Editing a minibinder against a bacterial EthD family reductase

The target is a bacterial EthD family reductase: SGAEPTIVLNVLYNEPSDPDAFERYYAETHLPLVDKIAGISRAVLTKGLPGPDGSKPPFYRTAQIFFADAAQMAASMGSPEGAAA

The starting binder is: NLKNRPYPRTKEEKRLEKYIEKKLPKKFEFDVQIIGNILRIPIRLKGGKGVLAILEINLGKDKKLSEKELDIFANLALLAAKVAAKEKKRYFN

Predicted starting complex, target first:
């Protein structure tokens, strides 16, 4: 084959039982821990918005985490920093 | 059920499924989908409220999977499941 396979890990969050507590943890603890993970090529983080009719989004939040190849994902997500996040 | 779909599994999908089944704890359910050049592995907890993670691997031109790739991708599926399940325990358990 040609180039090494590229990898996207999509992490999908349903609505938490306490959204305010989740958001404080997410901003103050989770994202700073993610920032310490070496080897992530790109991260795209979303928060779902209600539809025009007030309906809930399919996921409360999502994260798309990009890695250059399988080895990089294993090293990044398997590291102490990846485990801490 | 993640595996309830309108089309039969291909040979490559079945091969990888077997490798993942050997590694993934039975509390998880998953599927293996090869759509164009993208290998897509949705993962959920049995009894849970939907998909926890979707691992996507761009296979490029080569859609056949070597035994080395099958083992590597199964290990990645296990890692994806562990990472996603750990985060769920913090706020849903």
């Amino acid at each position: 084959s040609g180039a090494e396979p590229t990898i996207v890990l999509n992490v999908l969050y349903n609505e938490p039982s306490d959204p305010d507590a989740f958001e404080r943890y997410y901003a103050e603890t989770h994202l700073p821990l993610v920032d310490k993970i070496a080897g992530i090529s790109r991260a795209v983080l979303t928060k779902g918005l209600p539809g025009p009719d007030g309906s809930k989004p399919p996921f409360y939040r999502t994260a798309q985490i990009f890695f250059a190849d399988a080895a990089q994902m294993a090293a990044s997500m398997g590291s102490p920093e990846g485990a801490a996040a | 059920n993640l595996k309830n779909r309108p089309y039969p599994r291909t040979k490559e999908e079945k091969r990888l499924e077997k490798y993942i089944e050997k590694k993934l704890p039975k509390k998880f359910e998953f599927d293996v989908q090869i759509i164009g050049n993208i290998l897509r592995i949705p993962i959920r907890l049995k009894g849970g409220k939907g998909v926890l993670a979707i691992l996507e691997i761009n296979l490029g031109k080569d859609k056949k999977l070597s035994e080395k790739e099958l083992d590597i991708f199964a290990n990645l599926a296990l890692l994806a499941a562990k990472v996603a399940a750990k985060e769920k325990k913090r706020y849903f358990n």

Nothing here was measured; both the structures and the effects on binding are computational predictions.

The first candidate is L55->W/E87->V/Y91->E. In the starting design, our initial reference, L55 touches target M73, E87 meets target Y13 and H30, and Y91 rests against target F22 and Y25. Here's my read: a large loss in predicted affinity. W55 adds target I7 and L9, but V87 loses the H30 hydrogen bond and E91 leaves the aromatic pair. I suspect a carboxylate replaces that ring poorly, though no edit is isolated.

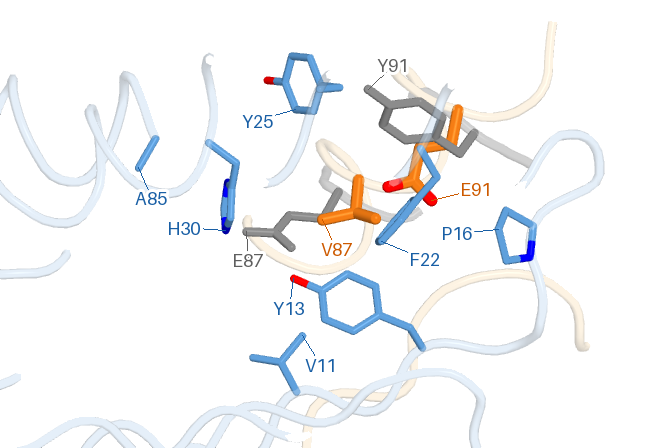
Y91->E and E87->V near target Y13, F22, Y25 and H30, with old side chains gray, new ones orange and target residues blue. Each close-up shows one of several predicted models, with close polar atoms joined by dashes; a bond that most other predictions lack is treated as absent in the text.

In I54->V/I72->F/R90->L, the original I54 contacts target N10 and L12, I72 grazes target A70, and R90 hydrogen-bonds to target Y25, A84 and A85. The predicted consequence is that binding worsens sharply. V54 loses L12 and L90 loses those hydrogen bonds, which may outweigh F72's broader contact with the target helix.

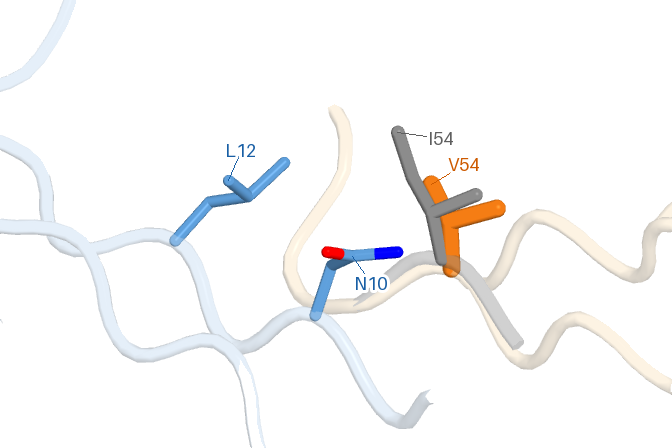
I54->V beside target N10 and L12.

E69->K changes a binder helix residue with no lasting target contact. In terms of predicted binding, it is neither a gain nor a loss. K69 also finds no partner, which probably explains why the charge reversal is tolerated.

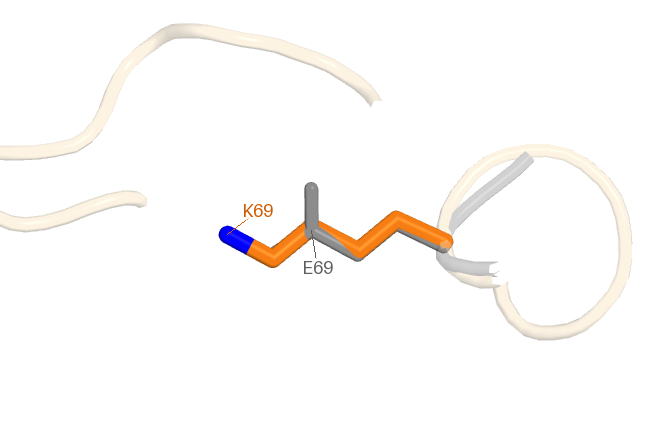
E69->K, with no target residue close enough to draw.

F92->I replaces a loop ring lying along target N14, E15 and P16. If this edit were made, binding would be expected to stay about the same. I92 only brushes target S17, so the ring's contacts seem dispensable.

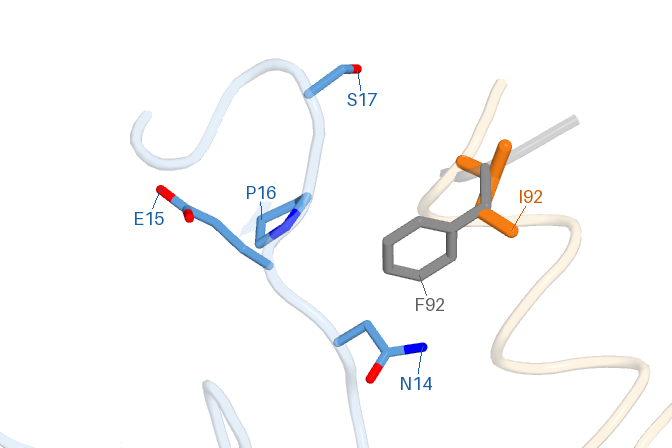
F92->I beside target N14, E15, P16 and S17.

Next is K49->E/E69->I/K88->E. K49's backbone hydrogen-bonds to target N14, K88 bonds to the backbone of target L12, and E69 is free. The candidate is predicted to bind less strongly than the reference. The binder sits differently, neither new glutamate holds a contact, and I69 merely skims the target helix. Losing both lysine contacts is a plausible cause.

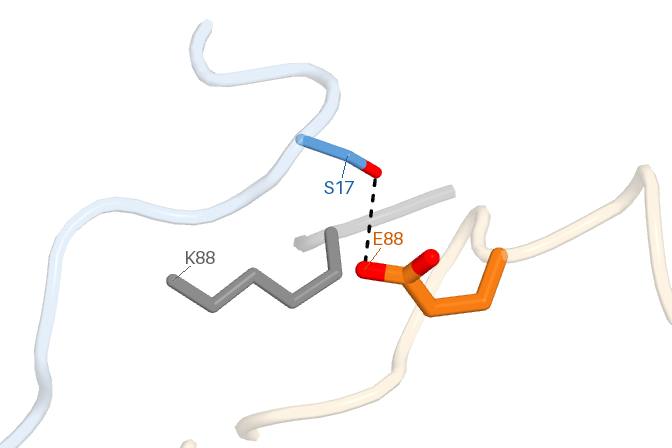
K88->E near target S17, with the old binder overlaid on the new pose.

V51->I/K86->R/F92->Q alters residues touching target L12, A83 and the N14 loop, respectively. It makes no real difference to predicted binding. I51 keeps L12, while R86 bonds to the target backbone at G82 and A85, and Q92 at N14. These may offset the bonds that binder E87 and R90 lose to target H30 and Y25.

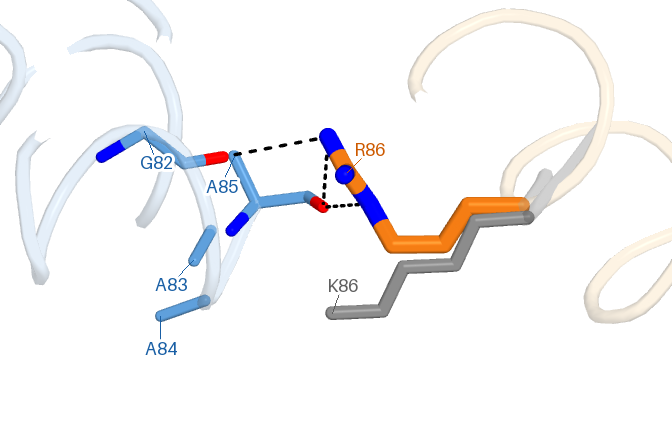
K86->R beside target G82, A83, A84 and A85.

I72->L edits the helix residue that grazes target A70. My read is no real difference in computed affinity. L72 and binder F73 both settle against A70, but a little more contact with an alanine apparently counts for little.

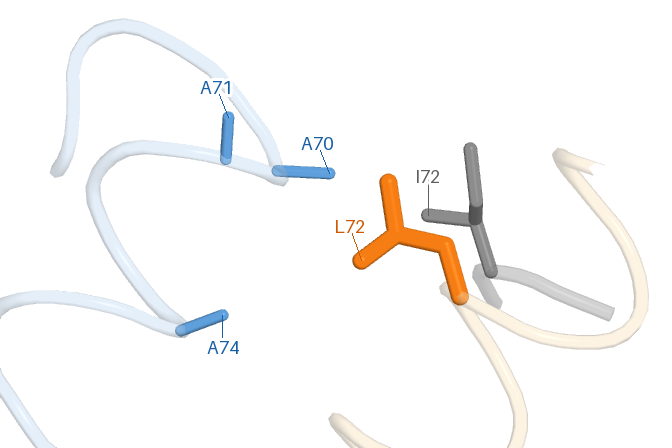
I72->L beside target A70, A71 and A74.

E56->R changes a strand residue that pairs its backbone with target V8 and hydrogen-bonds to target N10. For predicted binding, it is a large step backward. The binder shifts, and R56's backbone pairs with N10 instead. The long, positive side chain may not suit the original strand alignment.

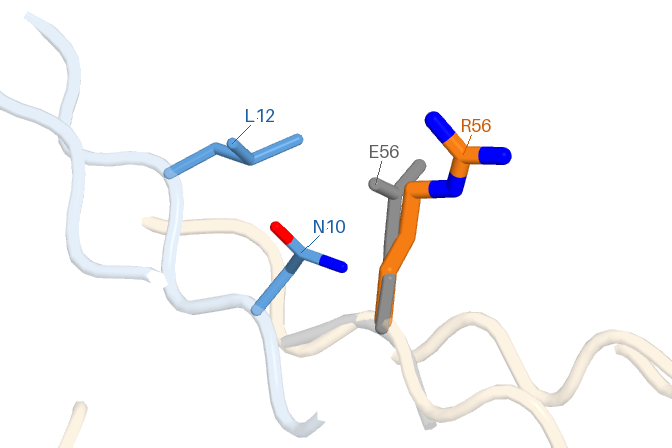
E56->R near target N10 and L12, with the old binder overlaid on the new pose.

L55->Y/E56->I/Y91->V revisits the residues on target M73, on V8 and N10, and on F22 and Y25, respectively. With these edits, binding is predicted to be badly compromised. Y55 and I56 hardly reach the target strand, the V8 pairing disappears, and V91 keeps only F22. Weaker strand pairing and poorer aromatic coverage could both contribute.

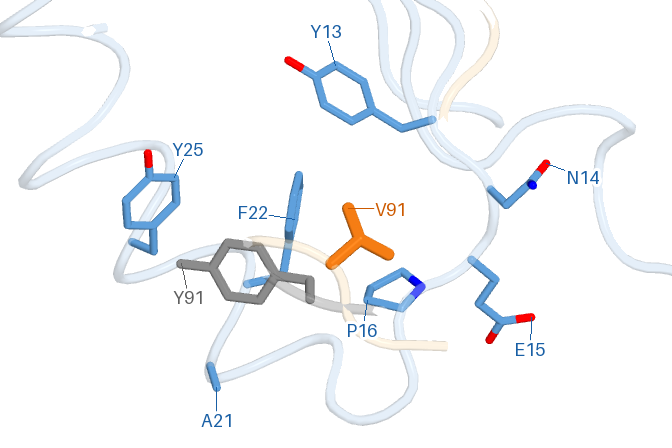
Y91->V near target P16, F22 and Y25.

In Q33->E/F73->Y/E87->Q, the original Q33 has no steady partner, F73 touches target P5, and E87 meets target Y13 and H30. This candidate is predicted to bind more strongly, and it becomes the reference. E33 and Y73 hold no stable contact, and Q87 keeps Y13 without the H30 bond. The contacts don't explain the gain, and no single edit can take credit.

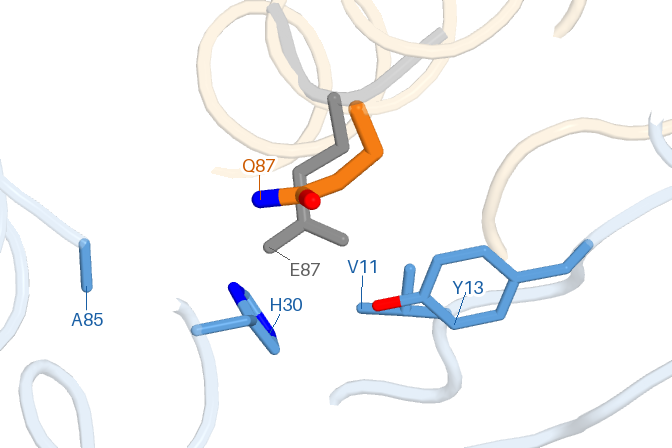
E87->Q among target V11, Y13, H30 and A85.

R90->Y replaces a loop arginine now bonded to target Y25 and the A85 backbone. It is predicted to improve binding, and is carried forward. Y90 lies against target F22 and Y25 and pairs its backbone with S17. Binder Y91 leaves F22, while binder G50 gains a backbone bond to target N14. A ring likely suits this aromatic patch better than a charged group does.

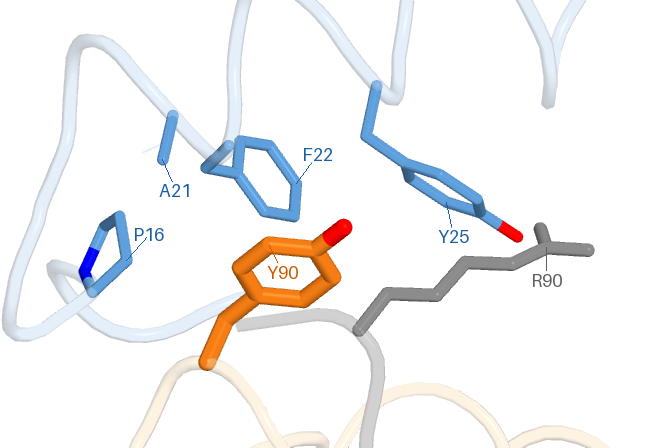
R90->Y near target P16, A21, F22 and Y25, with the old binder overlaid on the new pose.

Y91->L removes a ring that now lies along target N14, E15 and P16. The computed result is that binding holds, and the reference stays. L91 bonds to target S17 and contacts A21, F22 and Y25, much as Y90 does in the reference. The patch seems to accept a sizable hydrophobic residue from either position.

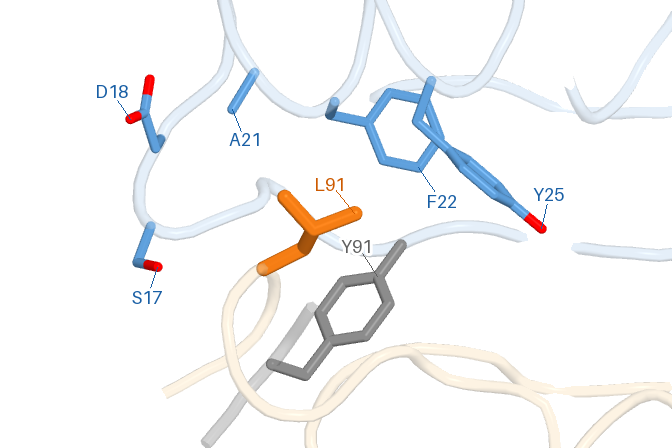
Y91->L near target S17, A21, F22 and Y25, with the old binder overlaid on the new pose.

N58->E/L79->K/Y90->K changes the residues on target T6, M77 and the aromatic patch, respectively. In predicted binding, it is a step backward. E58 and K79 keep their partners, but K90 disengages, and binder K49 and G50 lose their bonds to target N14. The missing ring is my main suspect, although a charge beside M77 could also cost something.

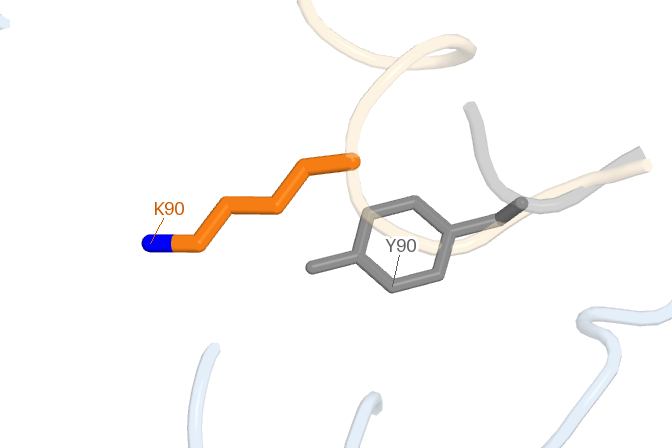
Y90->K, with the old binder overlaid on the new pose and no target residue close enough to draw.

In K49->T/L52->M/F92->N, the original K49 and L52 make backbone bonds to target N14 and L12, and F92 brushes target S17. Binding is expected to be essentially unchanged, so the edits are not kept. Both backbone bonds survive, presumably because they depend little on these side chains. M52 loses its packing against L12, while N92 gains a hydrogen bond to S17.

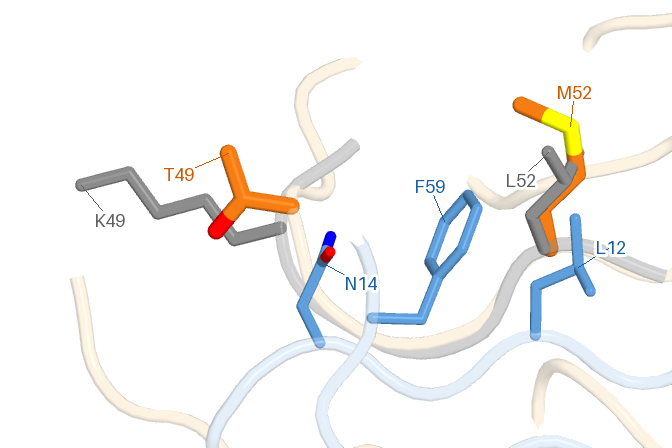
L52->M and K49->T near target L12, N14 and F59.

L79->M edits a helix residue resting on target M77. The candidate is expected to bind about as strongly as the reference, which stays. M79 keeps M77 and adds target A74, so one medium hydrophobic side chain apparently serves as well as the other.

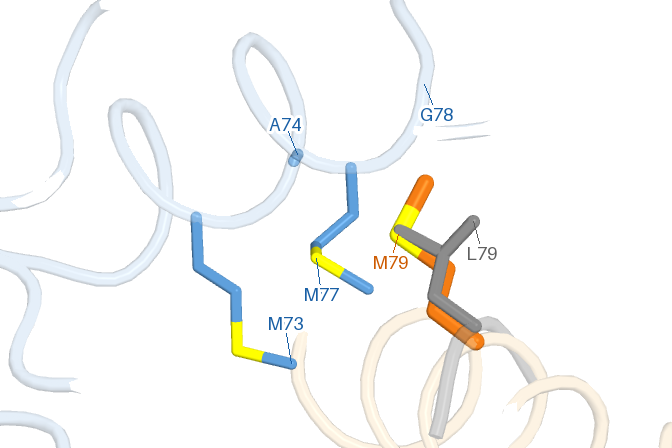
L79->M beside target M73, A74, M77 and G78.

In Y73->M/L76->R/Q87->N, the original L76 nestles among target A70, M73 and A74, while binder Y73 and Q87 make only glancing contacts. The combination is predicted to impair binding. R76 keeps just A70, the new methionine has no steady partner, and N87 bonds to target Y25. The likeliest cause is a charge placed on a nonpolar helix face.

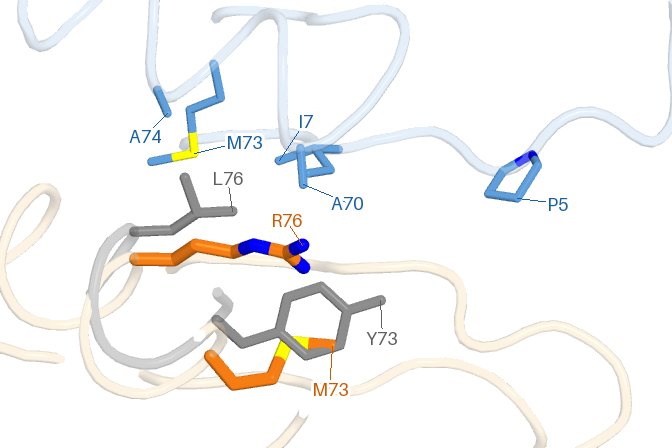
L76->R and Y73->M near target P5, I7, A70, M73 and A74.

The best design overall carries Q33->E/F73->Y/E87->Q/R90->Y. Its interface is confidently modelled, and it is predicted to bind better than the start: NLKNRPYPRTKEEKRLEKYIEKKLPKKFEFDVEIIGNILRIPIRLKGGKGVLAILEINLGKDKKLSEKELDIYANLALLAAKVAAKQKKYYFN

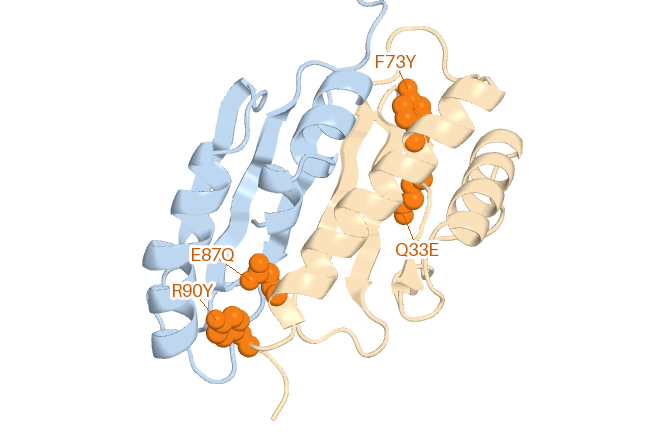
The final complex, with the target pale blue, the binder pale orange and side chains that differ from the start as orange spheres.

The predictions favor a binder strand, L52 through N58, whose backbone pairs with target L12, N10, V8 and T6. Keep E56, where arginine alone is predicted to be very costly, and preferably the hydrophobic I54 and L55, which were changed only in combinations that fared poorly. On the binder helix, the predictions favor nonpolar side chains facing target A70, M73, A74 and M77: leucine at 76, and leucine or methionine at 79. In the binder's terminal loop, they favor a large hydrophobic residue on target F22 and Y25, best supplied by Y90. Retain E33, Y73 and Q87 as a set, since their separate roles are unknown. Binder positions 69 and 92 look tolerant. Avoid disturbing the strand alignment and, on evidence from combined edits, avoid swapping K49 and K88 for acids or replacing the hydrophobic anchors with charged residues.